# Editing an antibody Fv against ABC-three component system middle component 6

Our target was ABC-three component system middle component 6, a small protein from Pseudomonadaceae. Its site combined a largely hydrophobic helical surface with a polar loop and a nearby strand.

Here is the target sequence: MSMLTLDSDPVLNPVNIGAELISFMLSKESNRFQLDDLYRFVQGRFSVSYDVFAYTMDWLYLIGAVDMDERGVVQYAP

And here is the starting antibody Fv: VH: EVQLVQSGAEVKKPGESLKISCKGSGYDFTKSLIGWVRQMPGKGLEWMGLIILIISGIEYSPSFQGQVTISADKSITTAYLQWSSLKASDTAMYYCARLEKDRGLRVRSWGQGTLVTVSS VL: DIVMTQTPLSSPVTLGQPASISCRSSQSLTDSDGYVYLSWLQQRPGQPPRLLIYEGSNRVSGVPDRFSGSGAGTDFTLKISRVEAEDVGVYYCMQNVGTKYTFGGGTKVEIK

A model of the two together, with the target as the first chain:
Amino acid sequence: MSMLTLDSDPVLNPVNIGAELISFMLSKESNRFQLDDLYRFVQGRFSVSYDVFAYTMDWLYLIGAVDMDERGVVQYAP
Amino acid sequence: EVQLVQSGAEVKKPGESLKISCKGSGYDFTKSLIGWVRQMPGKGLEWMGLIILIISGIEYSPSFQGQVTISADKSITTAYLQWSSLKASDTAMYYCARLEKDRGLRVRSWGQGTLVTVSS
Amino acid sequence: DIVMTQTPLSSPVTLGQPASISCRSSQSLTDSDGYVYLSWLQQRPGQPPRLLIYEGSNRVSGVPDRFSGSGAGTDFTLKISRVEAEDVGVYYCMQNVGTKYTFGGGTKVEIK
Repeated sequence: MSMLTLDSDPVLNPVNIGAELISFMLSKESNRFQLDDLYRFVQGRFSVSYDVFAYTMDWLYLIGAVDMDERGVVQYAP
Repeated sequence: EVQLVQSGAEVKKPGESLKISCKGSGYDFTKSLIGWVRQMPGKGLEWMGLIILIISGIEYSPSFQGQVTISADKSITTAYLQWSSLKASDTAMYYCARLEKDRGLRVRSWGQGTLVTVSS
Repeated sequence: DIVMTQTPLSSPVTLGQPASISCRSSQSLTDSDGYVYLSWLQQRPGQPPRLLIYEGSNRVSGVPDRFSGSGAGTDFTLKISRVEAEDVGVYYCMQNVGTKYTFGGGTKVEIK
């Protein structure tokens, strides 16, 4: 069984993933993103699981960095 | 009233460290971004990078990656630009700018500038 | 990177006469619904830059109407219809598509 530890890959730090997500969102003309599109971006860049992505998105929402609607549309909130 | 107030002019020697500041007031500091712009004597404007304050995310222009450090202390609404070892070529005026996301990132206000002079 | 090419480098002008500054980008700054990611900055001698025009043609509140911006796609123009002494300075075009601004090289407007 393979163990994934934070010690072995600091790039998997939720803060780093969150910063890349926000930078990605800020770099686009639209401020409306499908949750799936954000996941595909970070998966391609960091090879993170959906669980890590979901935790990161929940944290971004909690700190006020993004808004999410019931259809899974995400916006940069600030 | 929204203000960005930068630290005072600096005269330094090559090899010395330096940290200059940009203090924001009159707005919700964390809802904005702070960008840094260099202007070498008699030259145009150069984008250095920015900090996304809500997440403390930092982006550098490639020319400045590894040359400077951008940071902030949200508790005192202050952004920083820092060198570990100054070079004579770092002699320039440095501006901070407050940015807010609209369709694109729009500059809303500028600091007054910090002149950094690095000479033997 | 989006390269911004600005001409002329210097624009000496007689008081009361027009000035025209050109900016060309290496890729379109106009999106599909017509939004324009082009701004113009003014830097008076000894002062920080200030925003004059955003979205290609919108004047910031307090900017005199003798300043006008036009253009789309890759070609943009800033015009000063009647140059006044207070207009002396350097003008920059700037793109704001993403998180990395790039600037034109600047145009120095001066009274001859």

Every structure and outcome you will meet was computed, and none was measured at the bench. Numbering runs sequentially along each chain. I will always mark antibody residues as heavy or light, so unmarked residues belong to the target.

At the start, heavy Ile52, Ile54 and Ile55 in CDR-H2 covered a patch made of Ala19, Ile22, Leu26, Trp59, Ala65 and Pro78. Heavy Lys101 lay against Leu26 and Tyr76 and hydrogen-bonded to the target backbone, while heavy Glu59 bonded to Ser23. Light Thr99 touched Leu26, and light Asp31 and light Tyr37 met Glu29. Each candidate was built on the best design so far, the current lead, and compared with it.

## Heavy R103Q and light G98R

The first candidate paired heavy R103Q with light G98R, and the modelled interface deteriorated. Heavy Arg103 in CDR-H3 had grazed Lys28 and Glu29, whereas glutamine made no lasting contact. In CDR-L3, light Gly98 had brushed Leu26 and Ser27; arginine put a positive charge near Arg45, and the pose shifted. Repulsion is a plausible cause, although we cannot separate the edits.

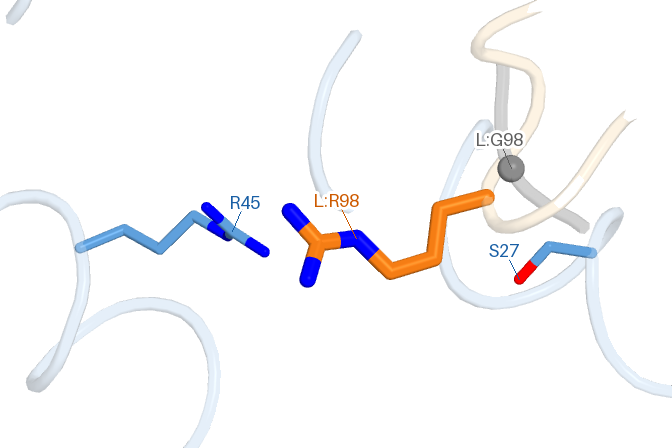
Light G98R near target Ser27 and Arg45, with the old binder laid onto the new pose, the old side chain gray, the new orange and target residues blue. In every panel, a dashed line is a polar contact in that particular model; the text goes by what most predictions agree on, which may be fewer bonds.

## Heavy I52L and heavy E59P

Heavy I52L with heavy E59P, both in CDR-H2, gave a predicted loss. The isoleucine had rested on Ile22 and Leu26, and the glutamate had bonded to Ser23. The candidate could not be placed reliably, so its contacts are unknown. Leucine branches differently, and proline restricts the backbone and cannot make that bond; either might have mattered.

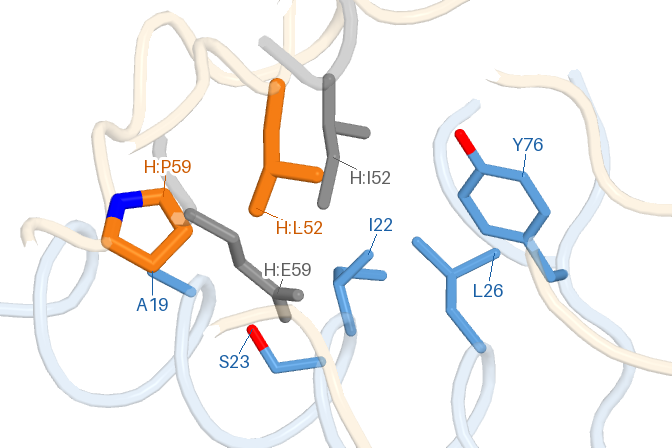
Heavy I52L and E59P with target Ala19, Ile22, Ser23, Leu26 and Tyr76.

## Heavy L105R

On its own, heavy L105R was strongly disfavored by the calculation. This CDR-H3 leucine had no consistent target contact, yet arginine left the pose uncertain. The contacts do not explain that. Perhaps the leucine supported the loop in a way that a charged side chain could not.

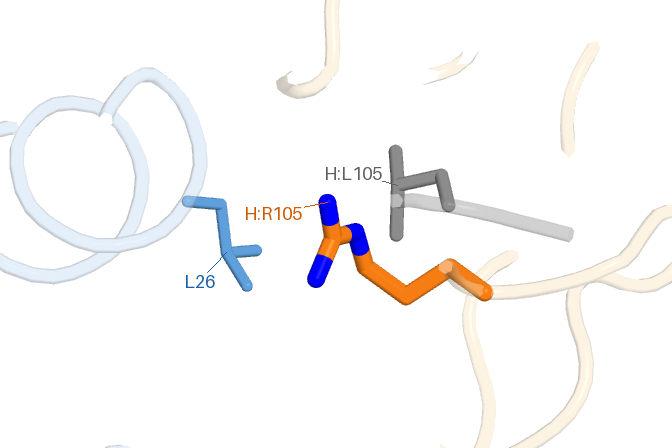
Heavy L105R beside target Leu26.

## Heavy E59N and light V97I

Combining heavy E59N with light V97I left the modelled interface about level. Asparagine gave up the glutamate's hydrogen bond to Ser23, while light Ile97 just reached Glu29, where valine had made no steady contact. I infer that the bond was dispensable here, unless the second edit compensated. Neither edit was kept.

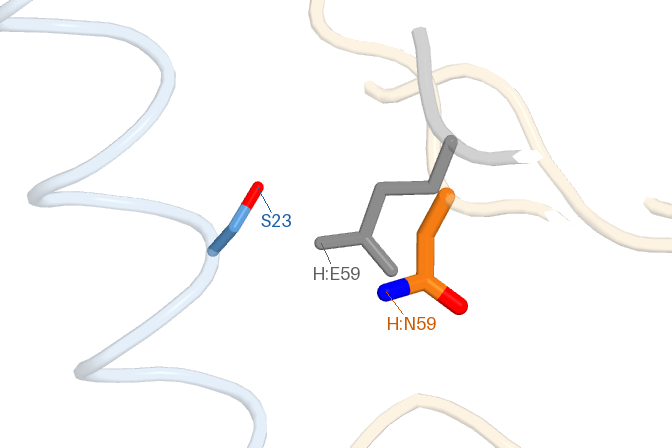
Heavy E59N beside target Ser23.

## Heavy I54F and light Y37I

Heavy I54F with light Y37I made little predicted difference. Phenylalanine retained the isoleucine's contacts with Ala65 and Pro78 and added Ile63 and Gly64. In CDR-L1, light Ile37 leaned on Glu29 as tyrosine had. Notice that covering more surface brought no net gain, and the starting design remained the current lead.

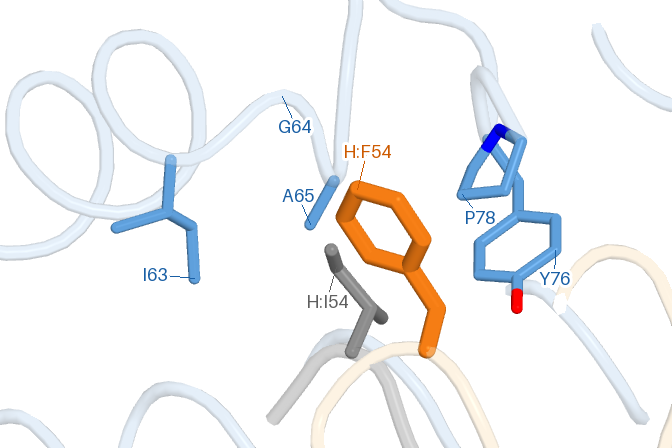
Heavy I54F among target Ile63, Gly64, Ala65, Tyr76 and Pro78.

## Heavy I55K and light T99H

Together, heavy I55K and light T99H were predicted to impair binding severely. Heavy Ile55 had nestled against Ala19, Ile22 and Trp59, and light Thr99 against Leu26; afterwards no dependable pose emerged. Burying lysine's charge in that hydrophobic patch would probably be costly, though the bulkier histidine may have contributed.

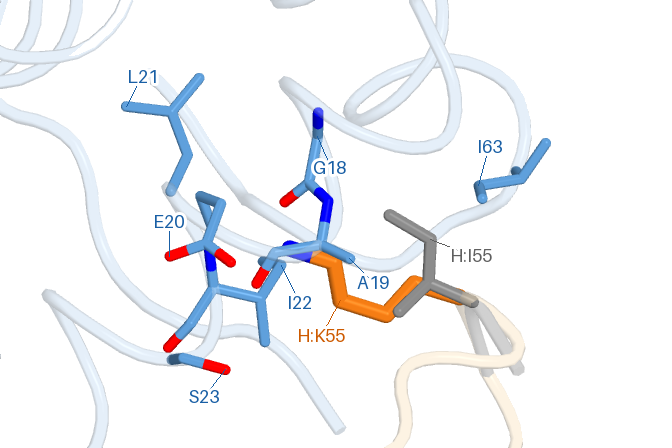
Heavy I55K laid onto the earlier pose, near target Ala19, Ile22 and Ile63.

## Heavy I54K and heavy K101R

With heavy I54K and heavy K101R, the modelled interface deteriorated sharply, and the pose became uncertain. The first edit put a charge where isoleucine had met Ala65 and Pro78. The second replaced the compact amine that bonded to the Leu26 and Lys28 backbone with a broad guanidinium group. Either could have been a poor match.

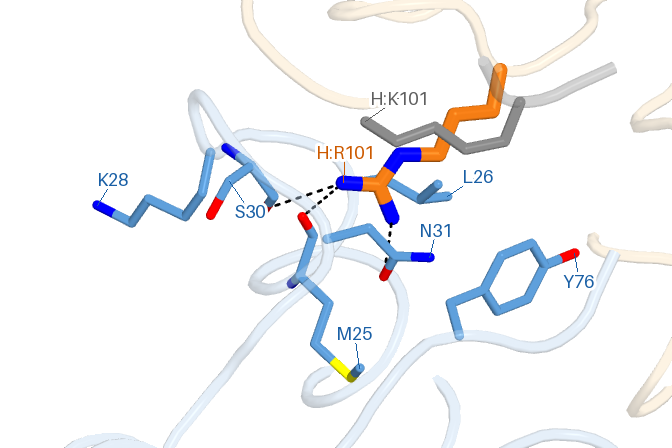
Heavy K101R with target Met25, Leu26, Lys28, Ser30, Asn31 and Tyr76.

## Heavy I54T and light Y37F

Heavy I54T plus light Y37F produced a large predicted loss, with no trustworthy pose. Threonine offered less hydrophobic surface for Ala65 and Pro78, while phenylalanine removed the hydroxyl from the ring that had touched Glu29. The pairing hides which mattered more.

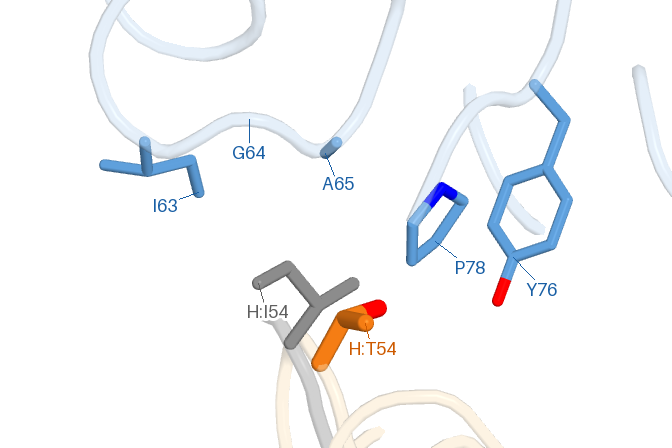
Heavy I54T near target Ile63, Ala65 and Pro78.

## Heavy I54F and light D31K

Heavy I54F returned alongside light D31K, and the calculation strongly disfavored the pair. Light Asp31 had sat against the like-charged Glu29, so you might have expected lysine to help. Instead, the antibody could not be positioned with confidence. Since the phenylalanine had been tolerated by Ala65 and Pro78 earlier, suspicion falls on the lysine or the combination.

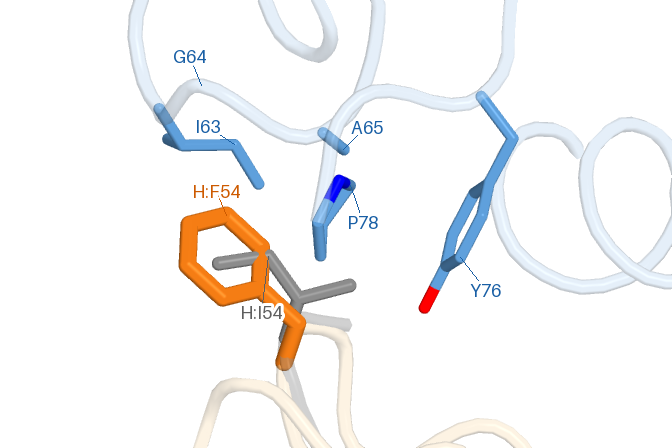
Heavy I54F with target Ile63, Gly64, Ala65, Tyr76 and Pro78.

## Heavy R103K and light G98L

Next came heavy R103K with light G98L, and the modelled interface improved. Heavy Lys103 skimmed Lys28 and Glu29 just as arginine had. Light Leu98, however, reached Phe24 and Phe41, where glycine had only brushed Leu26 and Ser27. Leucine suits aromatic surfaces, making this the likelier explanation, though it was never tested alone. Elsewhere, light Asp31 and light Tyr37 drew away from Glu29. Both edits entered the current lead.

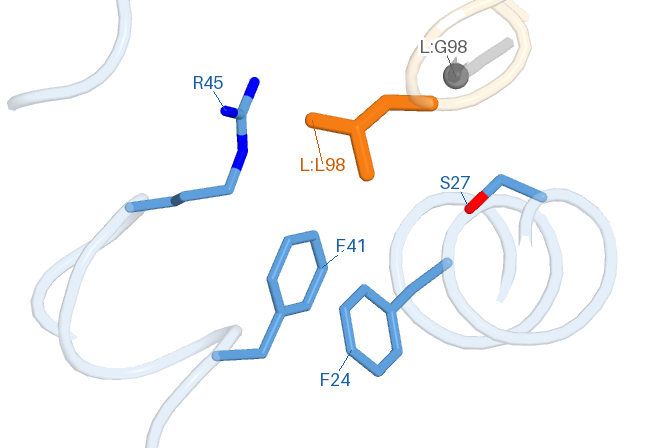
Light G98L near target Phe24, Ser27, Phe41 and Arg45, with the old binder laid onto the new pose.

## Heavy G104S

The single edit heavy G104S was expected to hurt badly. This CDR-H3 glycine had made glancing contact with Leu26, Lys28 and Glu29, and serine yielded no reliable pose. There may have been no room for a side chain, or the loop may have needed backbone angles that glycine adopts most easily.

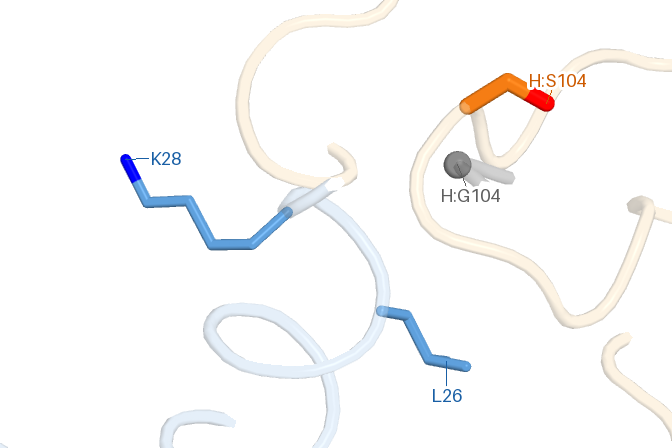
Heavy G104S laid onto the earlier pose, beside target Leu26 and Lys28.

## Heavy K103N and light Y37W

Pairing heavy K103N with light Y37W brought a steep predicted loss. Asparagine lost the lysine's faint contacts with Lys28 and Glu29. In the current lead, light Tyr37 lay against Ser27 and hydrogen-bonded to its backbone; tryptophan kept the contact without the bond. That missing bond or the larger ring may have been responsible, but we cannot clear the asparagine.

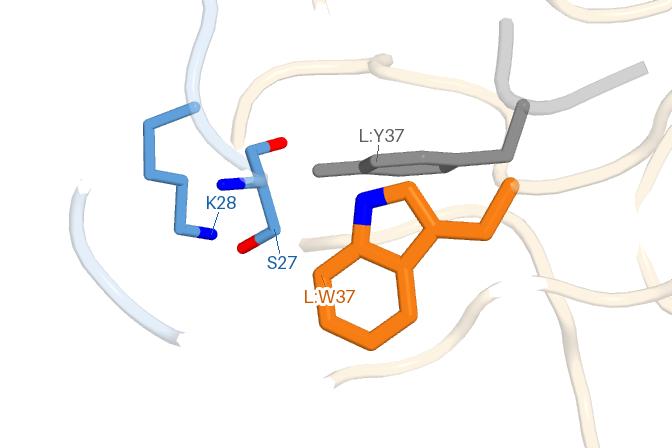
Light Y37W beside target Ser27 and Lys28.

## Heavy I52Y

Heavy I52Y was predicted to impair binding. Tyrosine preserved the isoleucine's contacts with Ala19 and Ile22 and extended to Ser23, which lost its hydrogen bond to heavy Glu59. Losing that bond had been tolerated earlier, so crowding by the ring may also have mattered.

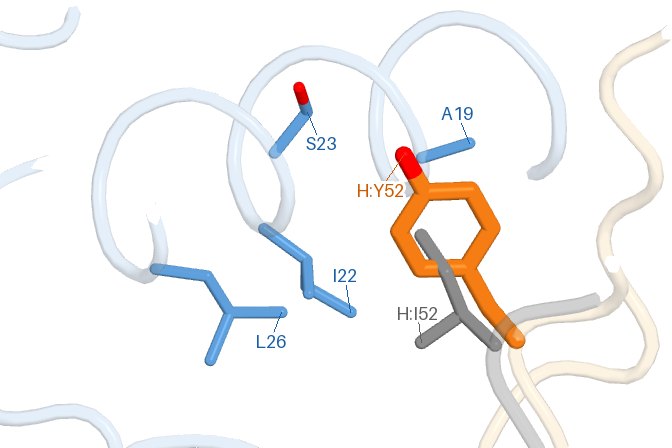
Heavy I52Y among target Ala19, Ile22, Ser23 and Leu26.

## Light Y37H

Light Y37H was favored by the calculation and joined the current lead. Like tyrosine, histidine rested on Ser27 and bonded to its backbone. Heavy Ile55 regained contact with Ile22, but it had also done so in the previous two candidates, so the contacts leave the gain unexplained. Possibly the smaller ring made the same bond with a better fit.

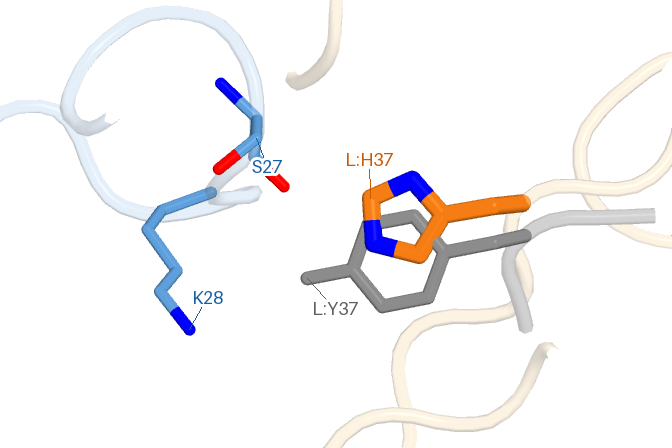
Light Y37H beside target Ser27 and Lys28.

## Heavy L33W and light H37F

Heavy L33W with light H37F made the modelled interface deteriorate greatly, leaving no convincing pose. Heavy Leu33 in CDR-H1 had touched Leu26, where tryptophan may have been too large. Phenylalanine, meanwhile, could not reproduce the histidine's bond to Ser27. Either change could account for the result.

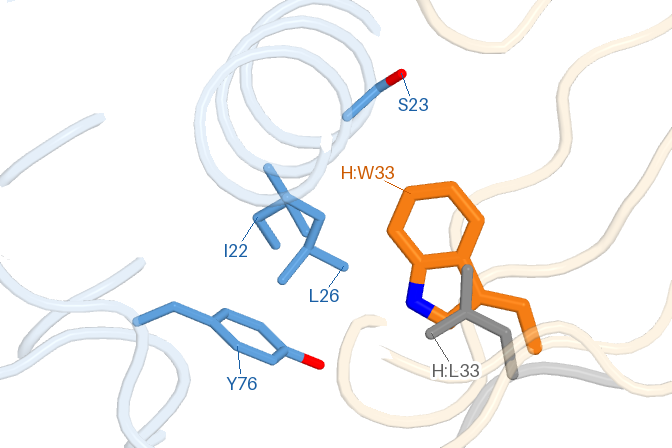
Heavy L33W with target Ile22, Ser23, Leu26 and Tyr76.

## Heavy K103G and light Y35L

Heavy K103G with light Y35L gave a predicted gain, and both were kept. Heavy Lys103 had by then settled against Glu29, while glycine only grazed Leu26, Lys28 and Glu29. In CDR-L1, light Leu35 retained the tyrosine's contact with Glu29 and added Lys28, which also met light Asp31 and bonded to light Ser32. The two smaller residues may together have let that loop fit more closely.

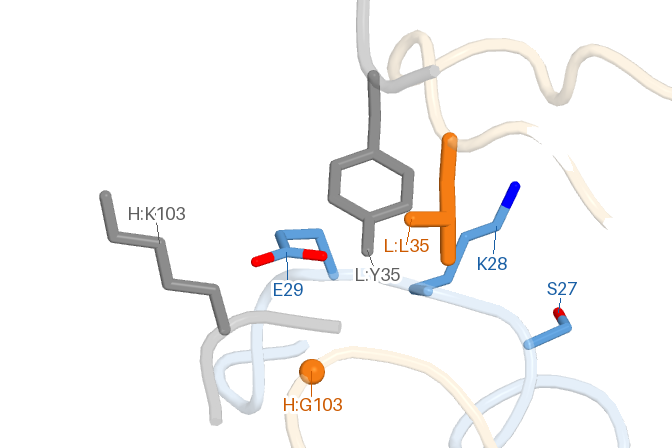
Light Y35L and heavy K103G around target Ser27, Lys28 and Glu29.

## The resulting design and what the target wants

That candidate was the best overall, carrying heavy R103G and light Y35L, Y37H and G98L relative to the start. Its interface was confidently modelled, and the total predicted gain was large.

Here is its sequence: VH: EVQLVQSGAEVKKPGESLKISCKGSGYDFTKSLIGWVRQMPGKGLEWMGLIILIISGIEYSPSFQGQVTISADKSITTAYLQWSSLKASDTAMYYCARLEKDGGLRVRSWGQGTLVTVSS VL: DIVMTQTPLSSPVTLGQPASISCRSSQSLTDSDGLVHLSWLQQRPGQPPRLLIYEGSNRVSGVPDRFSGSGAGTDFTLKISRVEAEDVGVYYCMQNVLTKYTFGGGTKVEIK

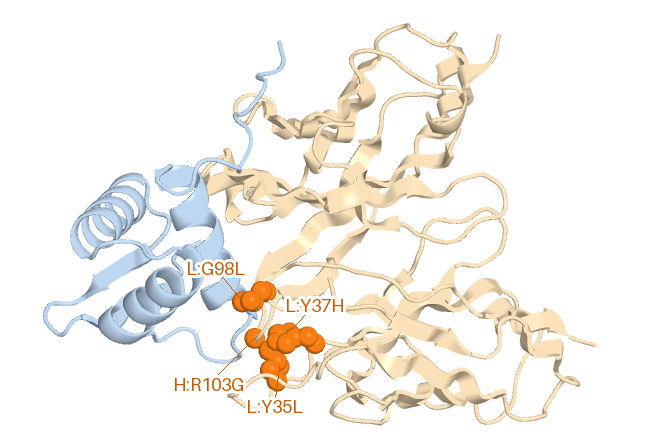
The whole final complex, with the target pale blue, the binder pale orange and side chains that differ from the start as orange spheres.

So what should you take away? The predictions favored aliphatic side chains on the hydrophobic surfaces: heavy Ile52 and Ile55 over Ala19 and Ile22, heavy Ile54 by Ala65 and Pro78, heavy Leu33 and Leu105 around Leu26, and light Leu98 against Phe24 and Phe41.

Around the polar loop, they favored hydrogen bonds to the target backbone, from heavy Lys101 to Met25, Lys28 and Ser30, and from light His37 to Ser27. The favored arrangement also had glycines at heavy 103 and 104 and leucine at light 35, with salt bridges from light Asp31 to Lys28 and from light Lys100 to Glu20.

Taken singly, arginine at heavy 105, serine at heavy 104 and tyrosine at heavy 52 were disfavored. Paired edits gave less certain warnings against positive charge at heavy 54 and 55 or light 31 and 98, and against phenylalanine or tryptophan at light 37. In short, the predictions favored keeping charge off the hydrophobic patches and giving the target's loop room and hydrogen-bonding partners.